# Designing a helical minibinder against a DUF465 domain-containing protein

A helical surface crowded with arginine, lysine and acidic residues poses a chemical problem. Its charges can form salt bridges, but water competes for them, and nonpolar side chains to pack against are scarce. The target here, a DUF465 domain-containing protein from Pseudomonadota, presented such a surface to an 84-residue, three-helix minibinder. All structures and binding outcomes were predicted from modelled interfaces, not measured.

Target sequence: MIEELDHKEIRARLAELRVMHRELDLKIESLSEHPIHNQLEMRRLKKEKLYIKDCIERLRARIIPDLNA

Starting binder sequence: QNSGSSSEESERIVERALDLADKAGDKIMKKLKSSKGLSPAEKAALRAKIRKIDRMAAKIVKSADDPSELSKKEREMIEFIKNN

Folding the sequences together gives this model.
């Protein structure tokens, strides 16, 4: 089991990514008040949000060994 | 297998706390998206609540690998979610 490279480092990255994900989520919600005008920016932010969520899930799996299949 | 139940317990607490924070945040995001009749002040309060939950979760994630400290922080987050 080598996926626990450094739990402290993994946890620090998780904290950063979760903050970024939240701010994107709230920004998208704010832009949705004018969806036609903000359509392109919302699309960009949604793609970025998905990328960050994927990174978060991959890092979470490295903290909890029993979740790896 | 693994070395100790303490480390395993800490990781389970972190995952449980993250899951709780995600679920609570999703519920609030649903309220914001279906916000018929919510004032701007009520929306701002919901956004502030989400941000605080996520900051509490970040503190849990960054905590030392000590189940006692993690459990304390998780209880604080749970109480905040329940009372707000």
């Amino acid at each position: 089991m080598i996926e626990e490279l450094d739990h402290k480092e993994i946890r620090a990255r998780l904290a950063e990514l979760r903050v970024m994900h939240r701010e994107l989520d709230l920004k998208i919600e704010s832009l949705s008040e004018h969806p036609i005008h903000n359509q392109l920016e919302m699309r960009r932010l949604k793609k970025e949000k998905l990328y960050i969520k994927d990174c978060i899930e991959r890092l979470r799996a490295r903290i909890i060994p029993d979740l790896n299949a | 297998q693994n070395s100790g139940s303490s480390s395993e317990e800490s990781e389970r607490i972190v995952e449980r706390a993250l899951d709780l924070a995600d679920k609570a945040g999703d519920k609030i995001m649903k309220k914001l998206k279906s916000s018929k009749g919510l004032s701007p002040a009520e929306k701002a309060a919901l956004r502030a609540k989400i941000r605080k939950i996520d900051r509490m979760a970040a503190k849990i994630v960054k905590s030392a690998d000590d189940p006692s400290e993690l459990s304390k922080k998780e209880r604080e987050m749970i109480e905040f979610i329940k009372n707000n």

Each variant was built on the best design so far, and mutations always refer to the binder.

1. Ala64Lys changed a loop residue with no steady target contact. Predicted binding stayed about level, and the starting design was kept. The lysine found no partner either, which probably explains its indifference, although binder Glu11 stopped packing against target His7.

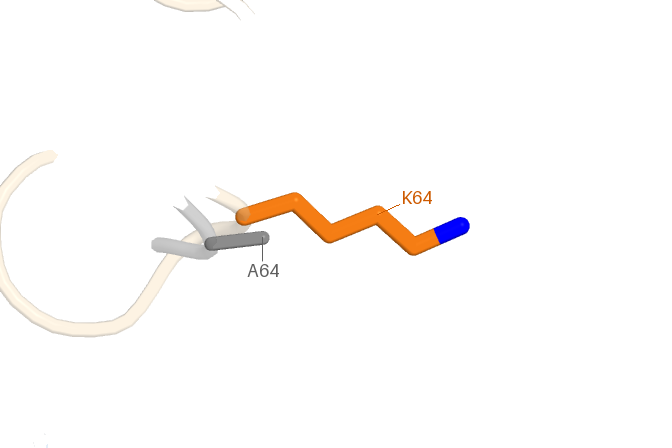
Ala64Lys, with no target residue near enough to draw; close-ups show old side chains in gray, new ones in orange and target residues in blue. Dashes in these pictures mark polar contacts in a single prediction; the discussion ignores those that don't recur across predictions.

2. Ile50Tyr/Arg51Glu/Ala57Arg altered helix 2, where Ile50 lay against target Arg22 and Leu26, Arg51 touched target Leu26 and paired with Glu23, and Ala57 grazed target Arg18. With these installed, the binder was predicted to be far inferior, and they were dropped. No reliable pose emerged. Placing an acid opposite target Glu23 may have hurt, but the three effects could not be separated.

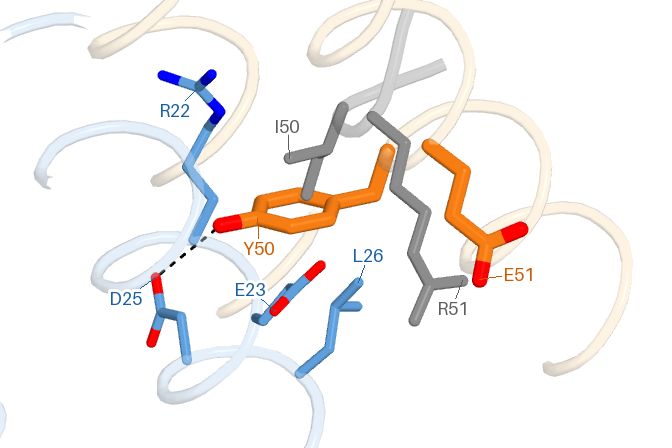
Ile50Tyr and Arg51Glu beside target Arg22, Glu23, Asp25 and Leu26.

3. Glu11Asp/Glu15Asp shortened two acids on helix 1. Glu11 had packed and hydrogen-bonded with target His7, and Glu15 had paired with target Arg60. The variant ranked higher for predicted binding and became the best design so far. Both aspartates formed salt bridges with target Arg11, which lost its bridge to binder Asp65. The shorter pair may have held that arginine better, though neither mutation was tested alone.

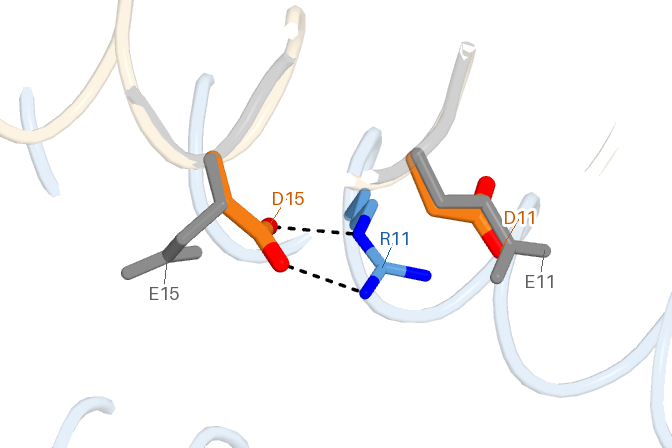
Glu11Asp/Glu15Asp near target Arg11, with the old binder laid onto the new pose.

4. Asp22Leu replaced a helix 1 acid that made a backbone hydrogen bond with target Arg22. Predicted affinity fell sharply, and the variant was discarded. The leucine scarcely reached that arginine, and binder Leu18 lost its packing on target Arg18. In this setting, it apparently removed a polar interaction without supplying packing in return.

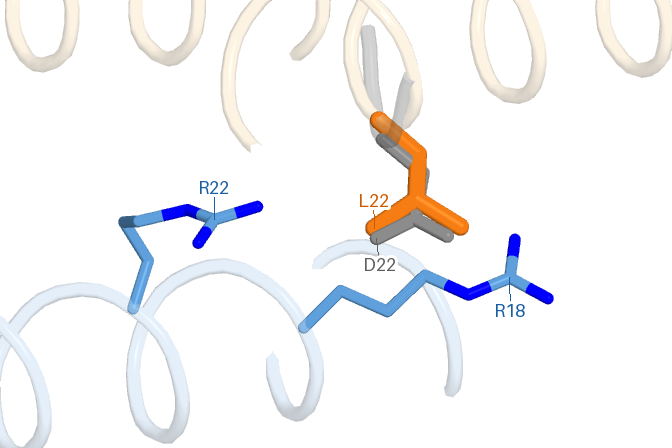
Asp22Leu with target Arg18 and Arg22.

5. Leu18Met changed a helix 1 residue that packed on target Arg18 and shared a backbone hydrogen bond with it. Predicted binding went up, and the mutation was carried forward. Methionine reached target Leu14, Arg18 and Arg60, while binder Asp11 and Asp15 left target Arg11 for His7, Ile63 and Arg60. A longer, flexible chain plausibly fitted better among the arginines' hydrocarbon stems.

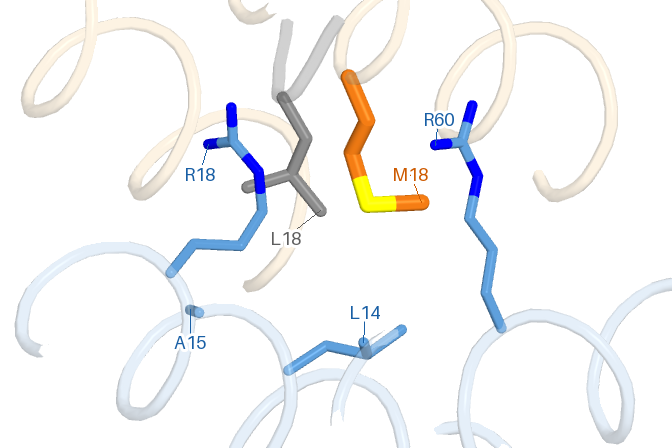
Leu18Met among target Leu14, Ala15, Arg18 and Arg60.

6. Met29Arg put a charge on helix 1 where methionine rested against target Asp25 and Glu29. The resulting binder was predicted to be inferior and was set aside. The arginine paired with target Asp25 but also approached target Arg22, which lost its salt bridge to binder Asp26. Repulsion may have outweighed the new attraction.

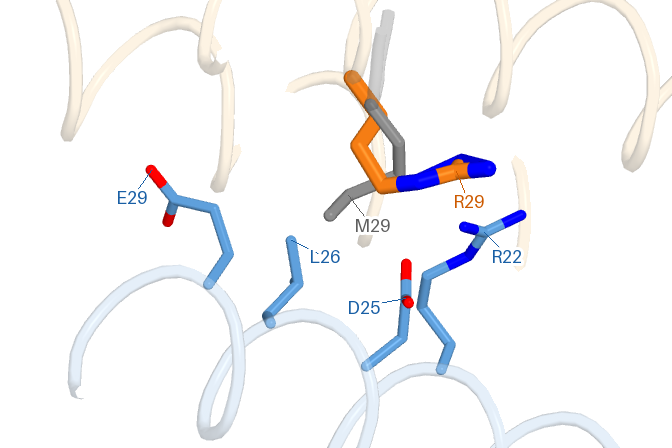
Met29Arg with target Arg22, Asp25, Leu26 and Glu29.

7. Met29Arg/Arg55Gln replaced the same packing methionine along with a helix 2 arginine that had no lasting target contact. Against the best design so far, it ranked lower for predicted binding and was not kept. Gln55 touched nothing steadily. Arg29 again paired with target Asp25, this time close to target Lys49, suggesting that this acid was hard to reach without meeting a positive neighbour.

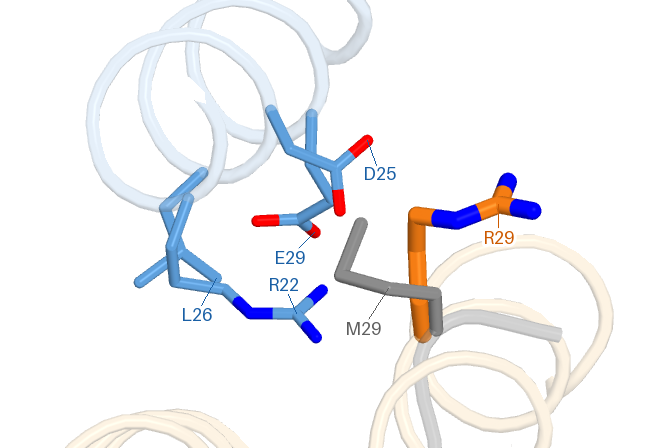
Met29Arg from this double variant, near target Arg22, Asp25, Leu26 and Glu29.

8. Met29Arg/Asp54Met/Arg75Lys changed all three helices. Met29 had packed on target Asp25 and Glu29, Asp54 had bridged target Arg18 and Arg22, and Arg75 had no steady contact. Predicted affinity declined, so the Leu18Met design remained the best so far. In a shifted pose, Arg29 paired with target Asp25, Met54 lay across target Arg18, Val19 and Arg22, and Lys75 stayed unengaged. Since Met29Arg was unfavorable alone, this said little about Met54.

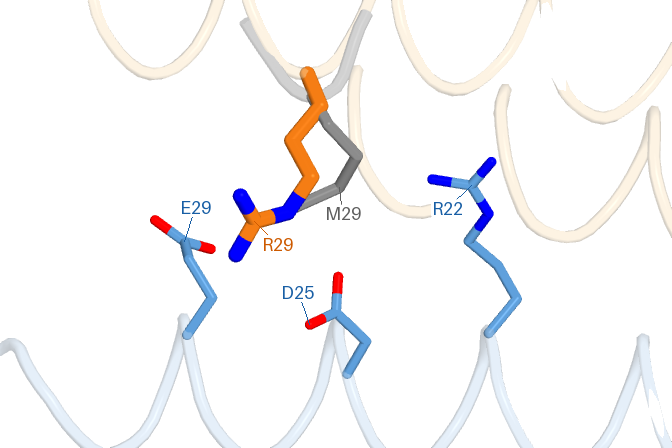
Met29Arg near target Arg22, Asp25 and Glu29, with the old binder laid onto the new pose.

9. Gly25Tyr added a ring on helix 1 where glycine only brushed target Arg22. Predicted binding dropped steeply, and glycine was retained. The tyrosine packed against target Arg22 and Asp25 and hydrogen-bonded to the latter, but the pose moved, separating binder Asp11 from target His7 and Ile63. The ring probably needed more room than the interface offered.

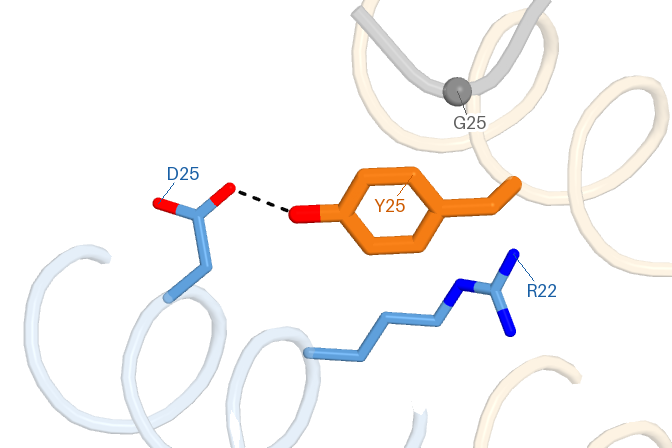
Gly25Tyr against target Arg22 and Asp25.

10. Asp54Ala trimmed the helix 2 acid that bridged target Arg18 and Arg22 and packed on the latter. With alanine there, the binder was predicted to be much weaker, and the mutation was rejected. The pose shifted, and the methyl group hardly met target Arg22. Alanine likely offered neither the charge to pair with the arginines nor the reach to pack along them.

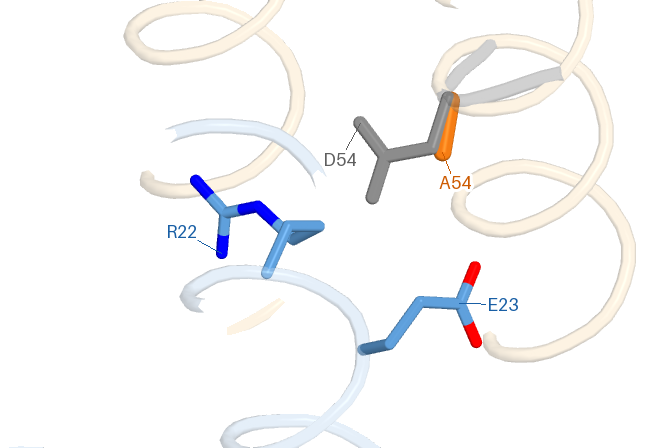
Asp54Ala near target Arg22 and Glu23, with the old binder laid onto the new pose.

11. Asp22Leu/Met29Arg/Leu46Ile replaced an acid now paired with target Arg18, Lys53 and Arg60, the methionine on target Asp25 and Glu29, and a helix 2 leucine without steady contact. The variant ranked far lower for predicted binding and was abandoned. Its pose was too uncertain to interpret, though the first two mutations had each been unfavorable alone.

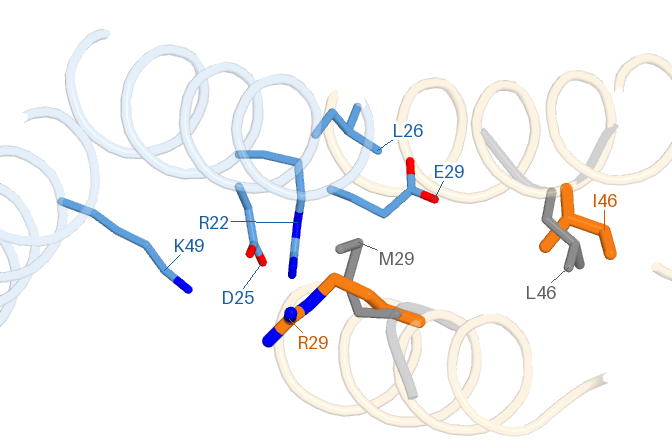
Met29Arg and Leu46Ile with target Arg22, Asp25, Leu26, Glu29 and Lys49, the variant laid onto the earlier design's pose.

12. Asp15Trp exchanged a helix 1 acid that paired with target Arg60 and touched Ile64. The model gave a loss of affinity, and aspartate stayed. Tryptophan packed on target Arg60, Ile63 and Ile64 and made backbone hydrogen bonds with Arg60. The broader contact seemingly did not repay the missing salt bridge.

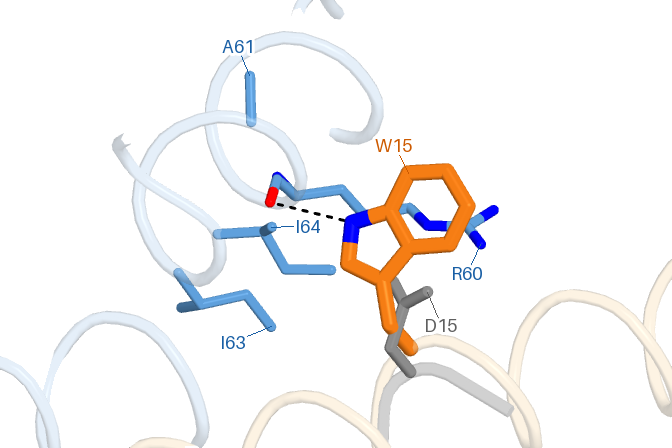
Asp15Trp beside target Arg60, Ala61, Ile63 and Ile64.

13. Arg47Ala removed a helix 2 side chain that lay on target Leu26 and paired with Glu29 and Glu33. Predicted binding was essentially flat, and the mutation was not adopted. Alanine only skimmed target Leu26, while binder Lys33 gained packing on target Glu29. The lost bridges may have been worth little because water competes at the edge of a site.

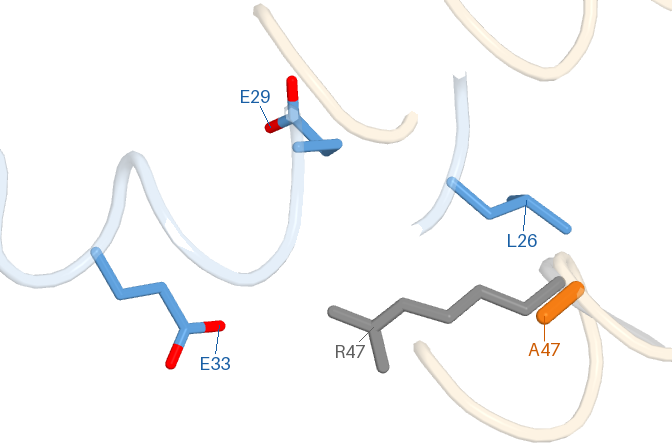
Arg47Ala with target Leu26, Glu29 and Glu33.

14. Asp26Lys/Arg47Lys changed that same arginine and a helix 1 acid that paired with target Arg22 but sat near target Asp25. The binder was predicted to be about equivalent, leaving the best design so far unchanged. Lys26 made no steady contact, and Lys47 only grazed target Leu26 and Ser30. Losing an attraction and a repulsion together at position 26 may have roughly cancelled out.

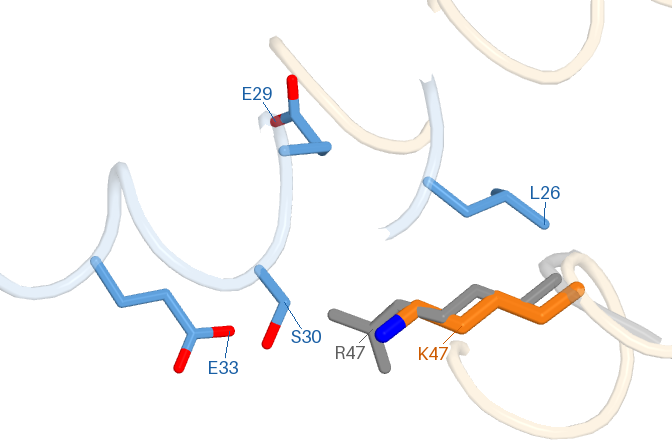
Arg47Lys near target Leu26, Glu29, Ser30 and Glu33.

15. Ser6Glu added an acid early in helix 1, where serine had no steady target contact. It ranked about equally for predicted binding and was not carried forward. The glutamate also went unpartnered, presumably too distant to matter.

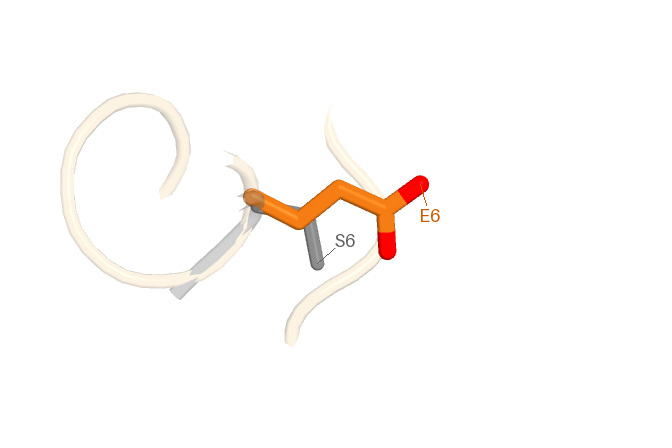
Ser6Glu, with no target residue close enough to draw.

16. Lys49Ile replaced a helix 2 lysine that had no persistent target contact. Predicted affinity decreased, and lysine was kept. Isoleucine made no steady contact either, although binder Ser63 lost a backbone hydrogen bond with target Arg11. The local contacts did not explain the result.

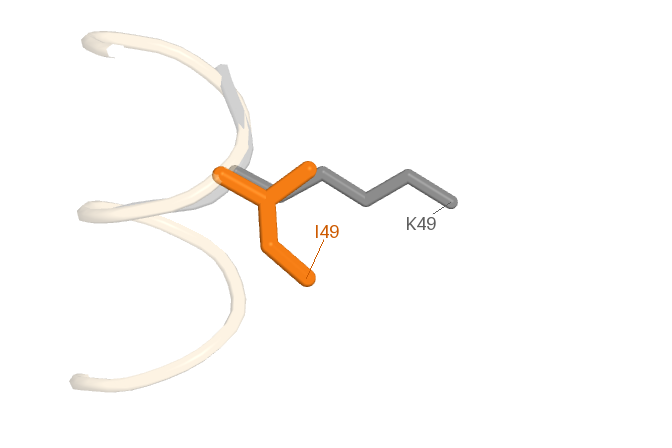
Lys49Ile, with no target residue within drawing range.

17. Arg12Phe/Ala21Gly altered two helix 1 residues in light contact, Arg12 with target Ile64 and Ala21 with target Arg18 and Arg22. Predicted binding held roughly steady, and neither was retained. Phenylalanine packed on target Ile64 and Leu67, while glycine remained marginal. Polar contacts lost elsewhere, including the bridge from binder Asp54 to target Arg18, may have offset the added packing.

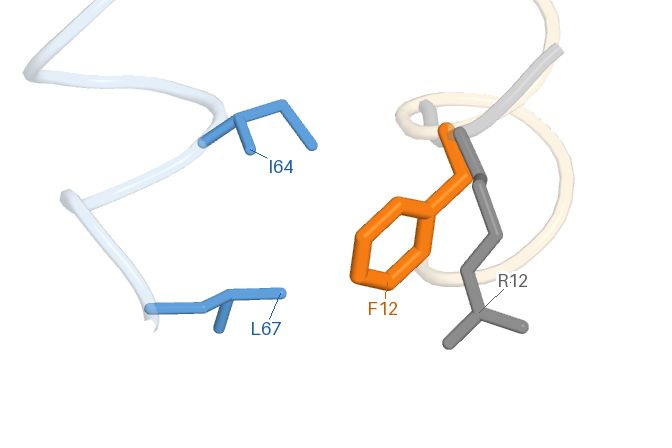
Arg12Phe against target Ile64 and Leu67.

18. Val14Ala/Asp22Leu/Met29Arg changed helix 1 residues that respectively packed on target Arg11, paired with target Arg18, Lys53 and Arg60, and rested on target Asp25 and Glu29. With all three installed, the binder was predicted to be far poorer and was discarded. The pose shifted, Ala14 lost contact, and Leu22 packed on target Arg18. Arg29 bridged both target acids but again neighboured target Arg22. Lost packing, lost bridges and repulsion could all have contributed.

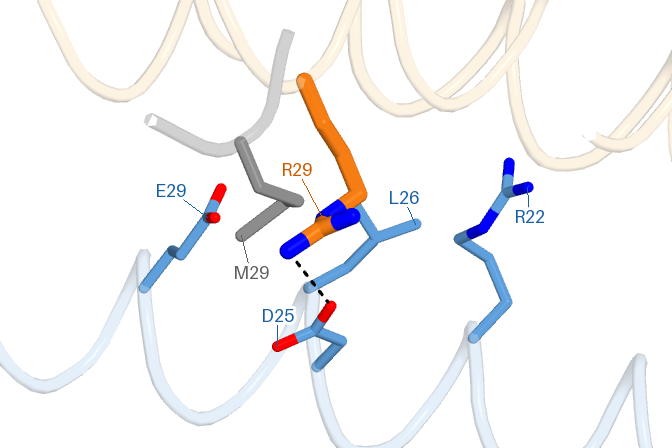
Met29Arg from this triple variant, with target Arg22, Asp25, Leu26 and Glu29.

19. Asp22Leu/Asp54Met/Ala58Leu replaced both acids paired with target Arg18, plus a helix 2 alanine that brushed target Ala15 and Val19. The variant ranked higher for predicted binding and became the best design so far. Leu22 packed on target Arg18, Met54 on target Arg18, Val19 and Arg22, and Leu58 on target Ala15, Glu16 and Val19. Binder Asp11 and Asp15 returned to target Arg11. A continuous nonpolar patch may have made up for the salt bridges where Leu22 alone could not, but no single mutation could be credited.

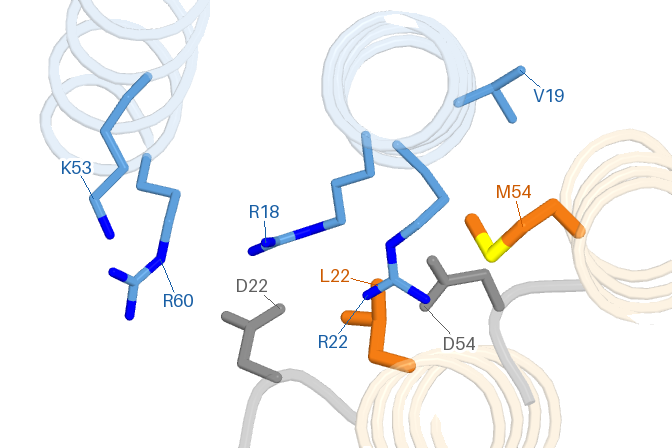
Asp54Met and Asp22Leu among target Arg18, Val19, Arg22, Lys53 and Arg60.

The best design overall carried Glu11Asp/Glu15Asp/Leu18Met/Asp22Leu/Asp54Met/Ala58Leu. It was predicted to bind far better than the starting design, with a confidently modelled interface.

Final binder sequence: QNSGSSSEESDRIVDRAMDLALKAGDKIMKKLKSSKGLSPAEKAALRAKIRKIMRMALKIVKSADDPSELSKKEREMIEFIKNN

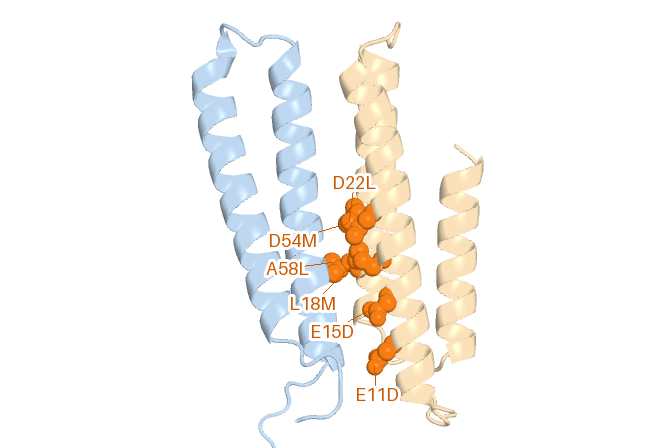
The final complex, with the target in pale blue, the binder in pale orange and side chains that differ from the start as orange spheres.

For this target, the predictions favor a nonpolar centre bordered by charge pairs. Binder Met18, Leu22, Met54 and Leu58 covered target Ala15, Val19 and the stems of Arg18 and Arg22, while binder Met29 and Ile50 extended the packing to target Leu26. These positions appear to suit medium or long nonpolar side chains, with 22, 54 and 58 supported only as a set. At one end, the predictions favor short acids at binder positions 11 and 15, facing target Arg11. Binder Arg51 and Lys62 paired with target Glu23 and Glu16, though their individual worth was not established, and the bridges from binder Arg47 seemed dispensable.

The predictions argue against a bulky ring at binder position 15 or 25, arginine at 29, isoleucine at 49, and removing the acid at 22 or 54 without providing enough packing in its place.